Side-chain preferences of a minibinder against exopolyphosphatase

The surface of exopolyphosphatase covered by this 65-residue minibinder was mostly helical, a patch of leucines and phenylalanines with polar and charged side chains among and around them. The binder lay against it with two helices and the loop between them. All structures and binding effects described here were computed, and none was measured.

Target sequence: MRNLAIVDLGSNSARMAVSRLHANGTAQEIKRVKEDTRLSEGMGTAHVLQPAAIERTIKALLNFRRLYEKMPNTDVIGITTAAVRMAQNQAEFLNQVKQEVGLDLRVLSGDDEAYYDYLGVANSLVIHDCLILDTGGASCELILVKNGRKQQLISIPFGAVTLSEQFGLDDLVPSASLFRAQMFLRNRLADIWWLSEAVHFPIILLGGANRTLARINRRRQQKLKVEDIHGYRLKTETVFHTFLDLLSRSKKGRQEISGMEYDRADIIVGGMLPLVTLLQMLDSDRVIFSESGVREGIISEHLNQ

Starting binder sequence: SRFEPFVRDGRYYVRDPEGRVYRLSERDFRLIYDAVARGVDPDLAAVLFVGAAGERYELAPEELR

The two are predicted to dock like this:
């Protein structure tokens, strides 16, 4: 019996998931831990990881190490993304993690993230023609899939947090702010030469904002397992009804919605805006949620070696 | 300063505060109407779909009557 620990060091939190690998090529998650490291705190426009943030992060990674060290026959893969990728002191930070934790963090490119998103989805959902959208805090990944196969991918440097901050979408949303944000997105998305190939395709959704959309609607439909969103489908009309409801509320009003995480209410409008813009641009009629993303894609790649 | 949805000759439109008219799909028009019925600000509901239209559609004066 072999285990694989994936350590995922993101911009605001560090996560570890441990999966038991079975001889039949399947994996079962046996442990999941999250720590709010806030690695990106104080980076500013200089893109320098701050000493206090590094210290919190090292402490969190040492806590993860204590957990996976207790598990026999456990391989460890560490990954990190946008905050470290953009950091001026990236090399110093990576060396410090190697020295103090013994972990070689792999810095994923945006294309790597998109590729692993595709692998995670393709190995856990039956897919044909679709667009995969992963909306993170500071980036969106888009993957064009035809006949179950990845054709094109891109990572775009805007997401739930950055859109909300740039356009003031955190509380009551002025209509002018919404309009400017939509135009910004349409202009950026129009530069993707292959995007029109996804006209009328369903959109497969990853990311925190998209999971919140699923949870809200599962509660509204009185589903017993609200958290079990993998493969859940919504019609585009329902997505727009939900988005319009969110737009009509202050931050506090959004915090009161069943299925809304308290700390997501200020970024949920910005987090859903790429989705609603794409649904309009592509005349798409439905969405499908996936809980399988980058970590599951890495597990899949590992199993096929 | 408000957006006004309307139907004419089986087609769906919204007029902006400056008098510009945008043609909408039946789906988008229904979404605006349903949202307003639920208490969403008409301007906010309409703006979401005006950007998607992408093209202004201005009616001749006789078409607006």
């Amino acid at each position: 019996m072999r285990n694989l620990a994936i350590v995922d060091l993101g911009s605001n939190s560090a996560r570890m998931a441990v999966s038991r690998l079975h001889a039949n090529g399947t994996a079962q998650e046996i442990k999941r831990v999250k720590e709010d490291t806030r690695l990106s705190e104080g980076m500013g426009t200089a893109h320098v990881l701050q000493p206090a943030a590094i210290e919190r992060t090292i402490k969190a990674l040492l806590n993860f190490r204590r957990l996976y060290e207790k598990m026999p026959n456990t391989d460890v893969i560490g990954i990190t993304t946008a905050a470290v990728r953009m950091a001026q002191n990236q090399a110093e930070f990576l060396n410090q993690v190697k020295q103090e934790v013994g972990l070689d963090l792999r810095v994923l490119s945006g294309d790597d993230e998109a590729y692993y998103d595709y692998l995670g989805v393709a190995n856990s959902l039956v897919i044909h023609d679709c667009l995969i959208l992963d909306t993170g805090g500071a980036s969106c990944e888009l993957i064009l899939v035809k006949n179950g196969r990845k054709q094109q991918l891109i990572s775009i440097p805007f997401g739930a947090v950055t859109l909300s901050e740039q356009f003031g979408l955190d509380d009551l949303v002025p209509s002018a702010s919404l309009f400017r944000a939509q135009m910004f997105l349409r202009n950026r998305l129009a530069d993707i030469w292959w995007l029109s190939e996804a006209v009328h395709f369903p959109i497969i959704l990853l990311g925190g904002a998209n999971r919140t959309l699923a949870r809200i609607n599962r509660r509204r439909q009185q589903k017993l397992k609200v958290e079990d969103i993998h493969g859940y489908r919504l019609k585009t009309e329902t997505v727009f009804h939900t988005f319009l409801d969110l737009l009509s509320r202050s931050k506090k009003g959004r915090q009161e919605i069943s299925g809304m995480e308290y700390d997501r209410a200020d970024i949920i409008v910005g987090g859903m805006l790429p989705l609603v813009t794409l649904l309009q641009m592509l005349d798409s009629d439905r969405v499908i949620f996936s809980e399988s993303g980058v970590r599951e894609g890495i597990i899949s790649e590992h199993l096929n070696q | 300063s408000r957006f006004e949805p309307f139907v004419r000759d089986g087609r769906y439109y919204v007029r902006d505060p400056e008098g510009r008219v945008y043609r909408l799909s039946e789906r988008d028009f229904r979404l605006i109407y349903d949202a307003v019925a639920r208490g969403v600000d008409p301007d906010l509901a309409a703006v979401l779909f005006v950007g998607a239209a992408g093209e202004r559609y201005e009616l001749a004066p006789e078409e607006l009557r």

Each mutant was built on and compared with the working design, meaning the best binder up to that point.

The first mutant was R27T+L48H. Binder R27, in helix 1, had rested against target E237. Binder L48, in helix 2, had sat among target F240, F243 and L244, its backbone hydrogen bonded to Q182 and Q280. The predicted binding call was a large loss, and the starting design was kept. No reliable bound arrangement emerged. A polar histidine probably suited those hydrophobic neighbours poorly, though the two edits were not separated.

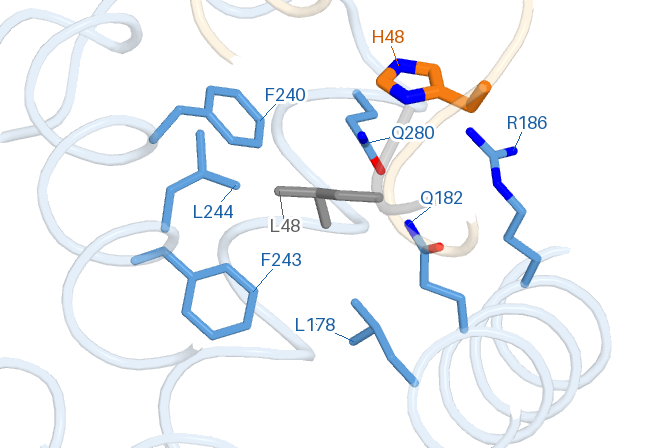
L48H overlaid on the earlier pose near target F240, F243 and L244, with the old side chain gray, the new one orange and target residues blue. Throughout, dashed lines are the polar contacts of just the one model drawn; the text follows the consensus of the predictions, so the two can differ.

G54R changed a binder strand glycine that had no persistent contact with the target. With it in place, predicted binding was stronger, and this became the working design. The arginine found no lasting partner either, while binder L31 lost touch with target E237 and binder D34 with target H241. The contacts did not explain the gain.

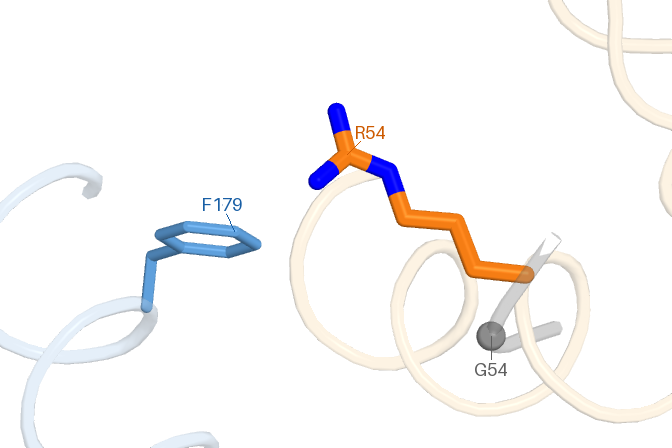
G54R on the binder, shown with target F179.

L31V+G51A altered both binder helices. L31 had leaned on target F240, and G51 had only grazed target M183 and R186. The mutant gave a gain in predicted affinity, and both edits were carried forward. V31 reached target E237, F240 and H241, A51 settled against R186, and binder D34 regained target H241. The shorter valine may have let helix 1 seat better, and alanine generally steadies a helix more than glycine does, but neither edit could be credited alone.

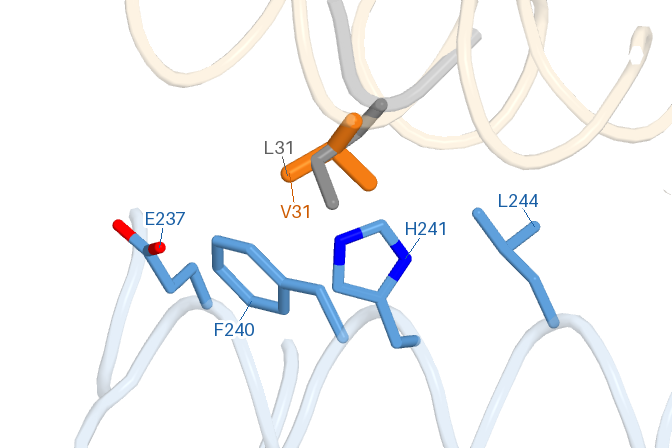
L31V beside target E237, F240, H241 and L244.

In D34Y+L44A, the binder residues replaced were D34, which had touched target H241, and L44 of helix 2, which had touched target S175 and L247. Carrying the pair, the binder was predicted to bind far worse than the working design. Its placement on the target became uncertain. Alanine may have left a gap, or tyrosine may have crowded the histidine, or both.

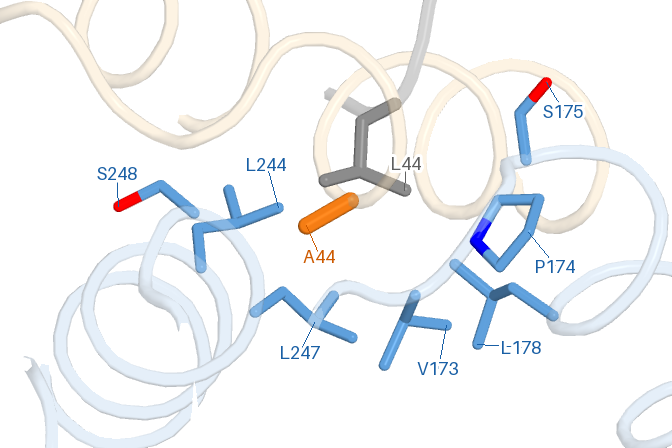
L44A superimposed on the earlier pose, with target S175, L178 and L247.

A51W put a large indole where the binder's alanine had met target R186. The computed call for binding was a loss, so alanine stayed. W51 spread over target F179, Q182, M183 and R186, but binder V47 came away from target S175. The rigid ring may have won its contacts at the expense of the neighbouring helix turn, a reminder that touching more need not mean fitting better.

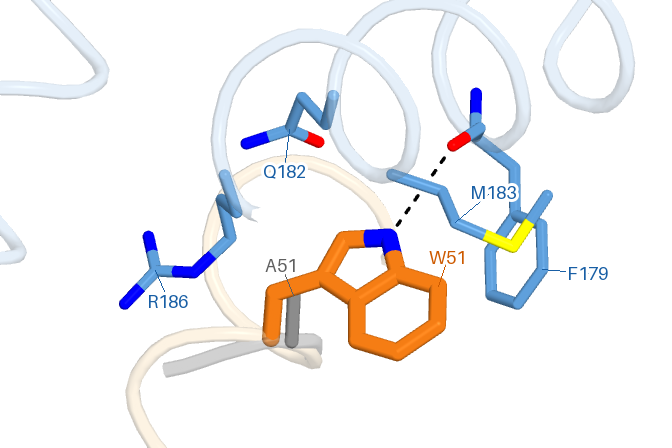
A51W with target F179, Q182, M183 and R186.

L44F+F49V changed two residues of binder helix 2, where L44 had contacted target S175 and L247 and F49 had lain against target F240. With these edits, modelled binding was much weaker than for the working design. There was no dependable pose to inspect. A stiff ring at 44 and the loss of aromatic packing at 49 were both plausible causes.

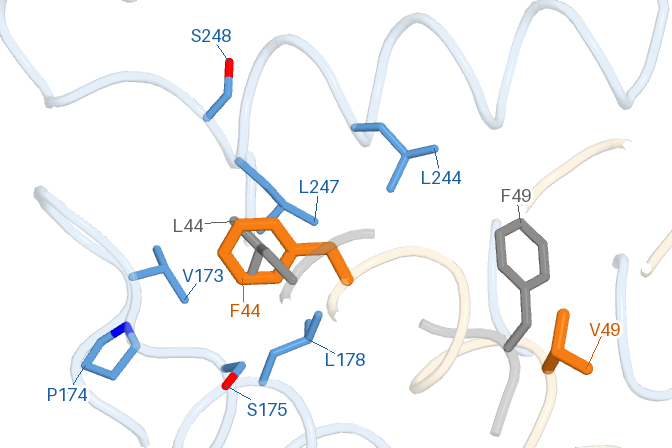
The L44F+F49V mutant around target S175, L178, L244 and L247.

L44K+R56S replaced that same leucine, next to target S175 and L247, along with a binder strand arginine that had no consistent target partner. Predicted affinity fell, and the working design stood. K44 kept L247 and hydrogen bonded to the backbone of target V173, but no longer touched S175. Lysine's carbon chain may have been only a partial substitute for leucine, although R56S could also have contributed.

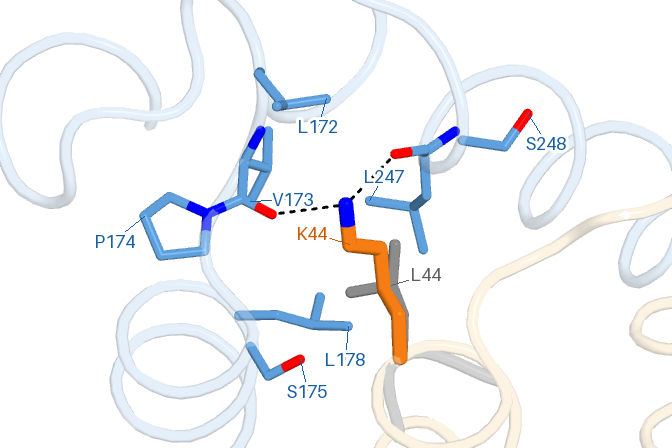
L44K near target V173, S175 and L247.

A51L returned to the binder alanine that sat against target R186. Carrying leucine there, the binder was expected to bind better, and the edit joined the working design. L51 covered target F179, Q182, M183 and R186, just as tryptophan had. The gain came despite lost salt bridges from binder R30 to target E237 and binder E55 to target R186, and lost packing of binder A35 on target L244. Leucine's smaller, more adaptable shape probably matched the nonpolar parts of this patch better than the indole did.

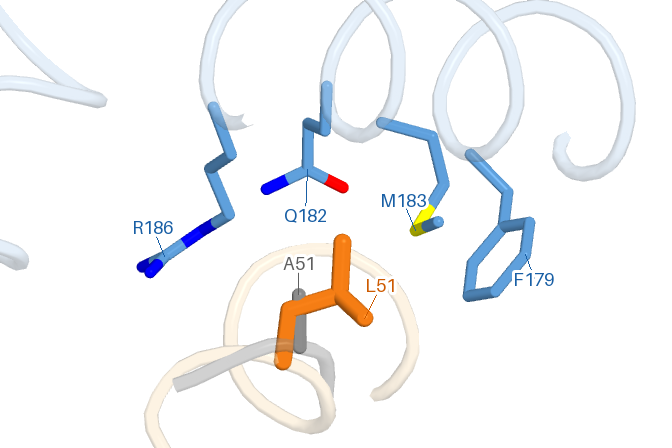
A51L alongside target F179, Q182, M183 and R186.

Next came R27H+L48Q. Binder R27 had been touching target E237 and hydrogen bonding to the backbone of S284. Binder L48 had nestled against target F243, L244 and V276, with its backbone still bonded to Q182 and Q280. The binding prediction was a heavy loss, and no trustworthy complex was obtained. Glutamine could in principle make the same backbone bonds, so its polar side chain was a likely culprit, but R27 had again changed alongside it.

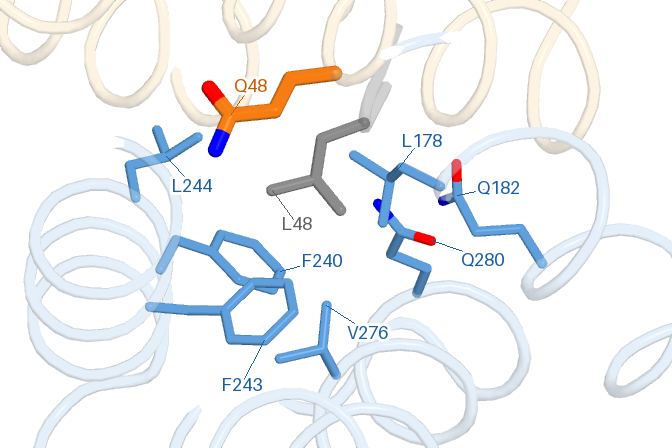
L48Q placed on the earlier pose among target F243, L244, V276 and Q280.

V40N edited the binder loop between the helices, where valine had rested on target S248. With asparagine in place, computed binding was far weaker than for the working design. The binder could not be positioned with confidence. Although serine is polar, the valine may have been supplying nonpolar cover or holding the loop in shape.

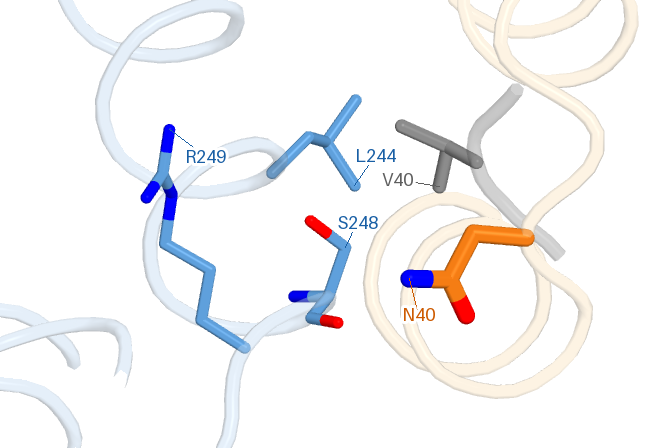
V40N overlaid on the earlier pose by target L244, S248 and R249.

L51Y exchanged the binder leucine spanning target F179, Q182, M183 and R186. The result was a steep drop in predicted affinity. Y51 merely brushed F179, and binder V50 lost its hold on that residue, although binder R30 recovered its salt bridge to target E237. Since the larger tryptophan had reached the whole patch, size alone seemed an unlikely reason, and tyrosine's shape or hydroxyl may have mattered more.

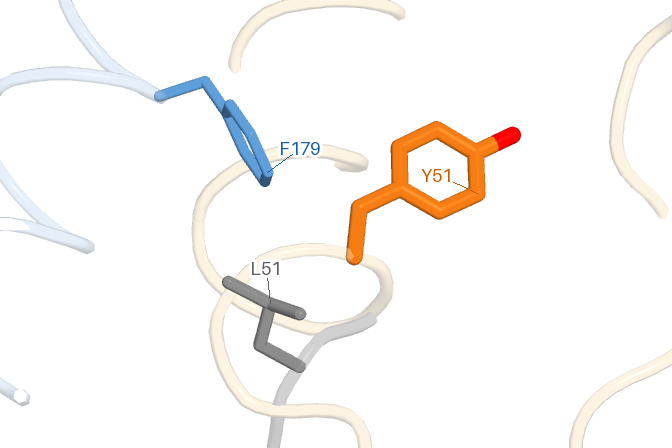
L51Y and target F179, with the previous binder laid onto the new pose.

F49K put a positive charge in place of the binder ring that met target F240. Carrying it, the binder was predicted to bind much worse than the working design. No clear binding mode was found. This single edit suggested that the phenylalanine mattered in its own right, whether for the interface or for the binder's fold.

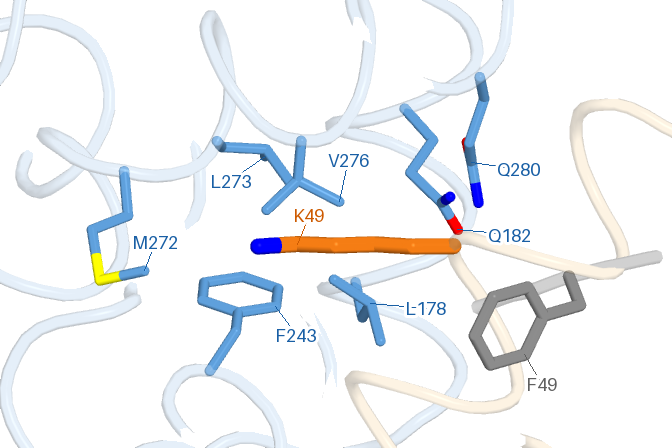
F49K superimposed on the earlier pose near target L178, F243, V276 and Q280.

F49D placed a negative charge at the same binder position, opposite target F240. The computed binding call was a large loss, again without a credible pose. With both charges faring badly, the likelier problem was the loss of a hydrophobic ring, perhaps compounded by aspartate's poor fit in helices.

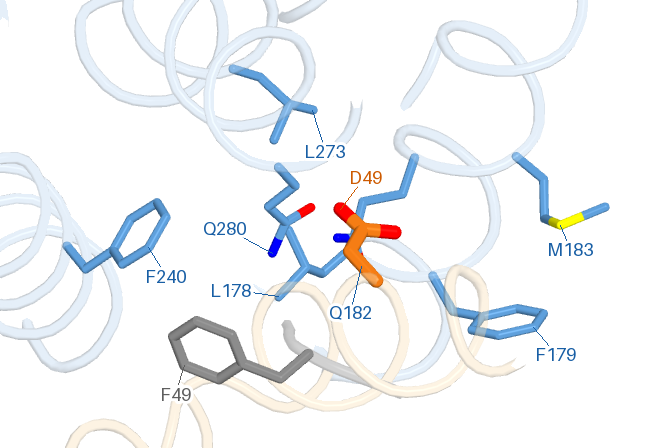
F49D set on the earlier pose with target F179, Q182 and F240.

L44Y swapped the binder leucine touching target S175 and L247 for tyrosine. With this edit, predicted binding was far weaker than for the working design. Y44 hydrogen bonded to the backbone of target V173 and contacted V173, S175, L247 and S248. Salt bridges also formed from binder R27 to target D283 and binder R30 to target E237. Binder V40, however, lost target S248, so the ring may have displaced the loop at a cost the new polar contacts did not repay.

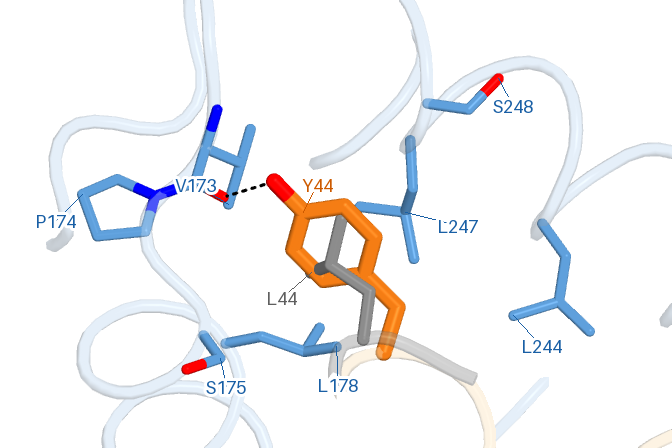
L44Y with target V173, S175, L247 and S248.

The best design overall carried L31V+G51L+G54R relative to the start, with position 51 having passed through alanine. It was predicted to bind far better than the starting binder, and its interface was modelled with confidence.

Final binder sequence: SRFEPFVRDGRYYVRDPEGRVYRLSERDFRVIYDAVARGVDPDLAAVLFVLAARERYELAPEELR

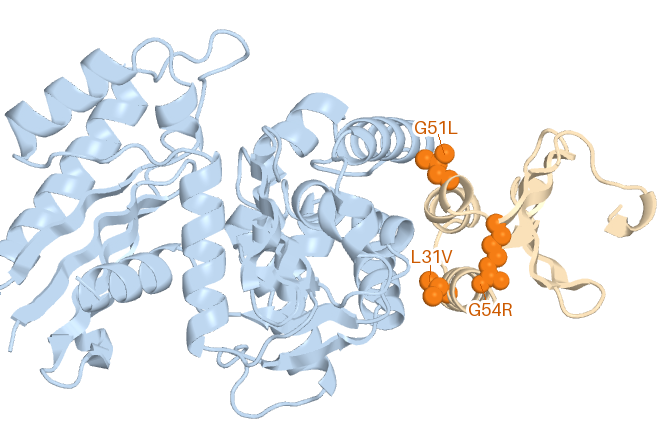
The whole final complex, with the target pale blue, the binder pale orange and side chains that differ from the start as orange spheres.

For this target, the predictions favored a hydrophobic face on binder helix 2. That meant leucine at 44 against target S175 and L247, leucine at 48 against F243, L244 and V276, phenylalanine at 49 against F240, and leucine at 51 across F179, Q182, M183 and R186. Binder V47, V50 and A52 filled out that face but were not varied. Around it, the preferred binder had valines at 31 and 40 and arginines at 27 and 54, though the evidence for 27, 31 and 48 came only from paired edits and the benefit at 54 was unexplained.

The predictions disfavored charge at binder position 49, asparagine at 40, tyrosine at 44 or 51, tryptophan at 51 and, less certainly, polar side chains at 48. On the whole, they rewarded well-fitted nonpolar side chains over extra bulk, hydrogen bonds or salt bridges.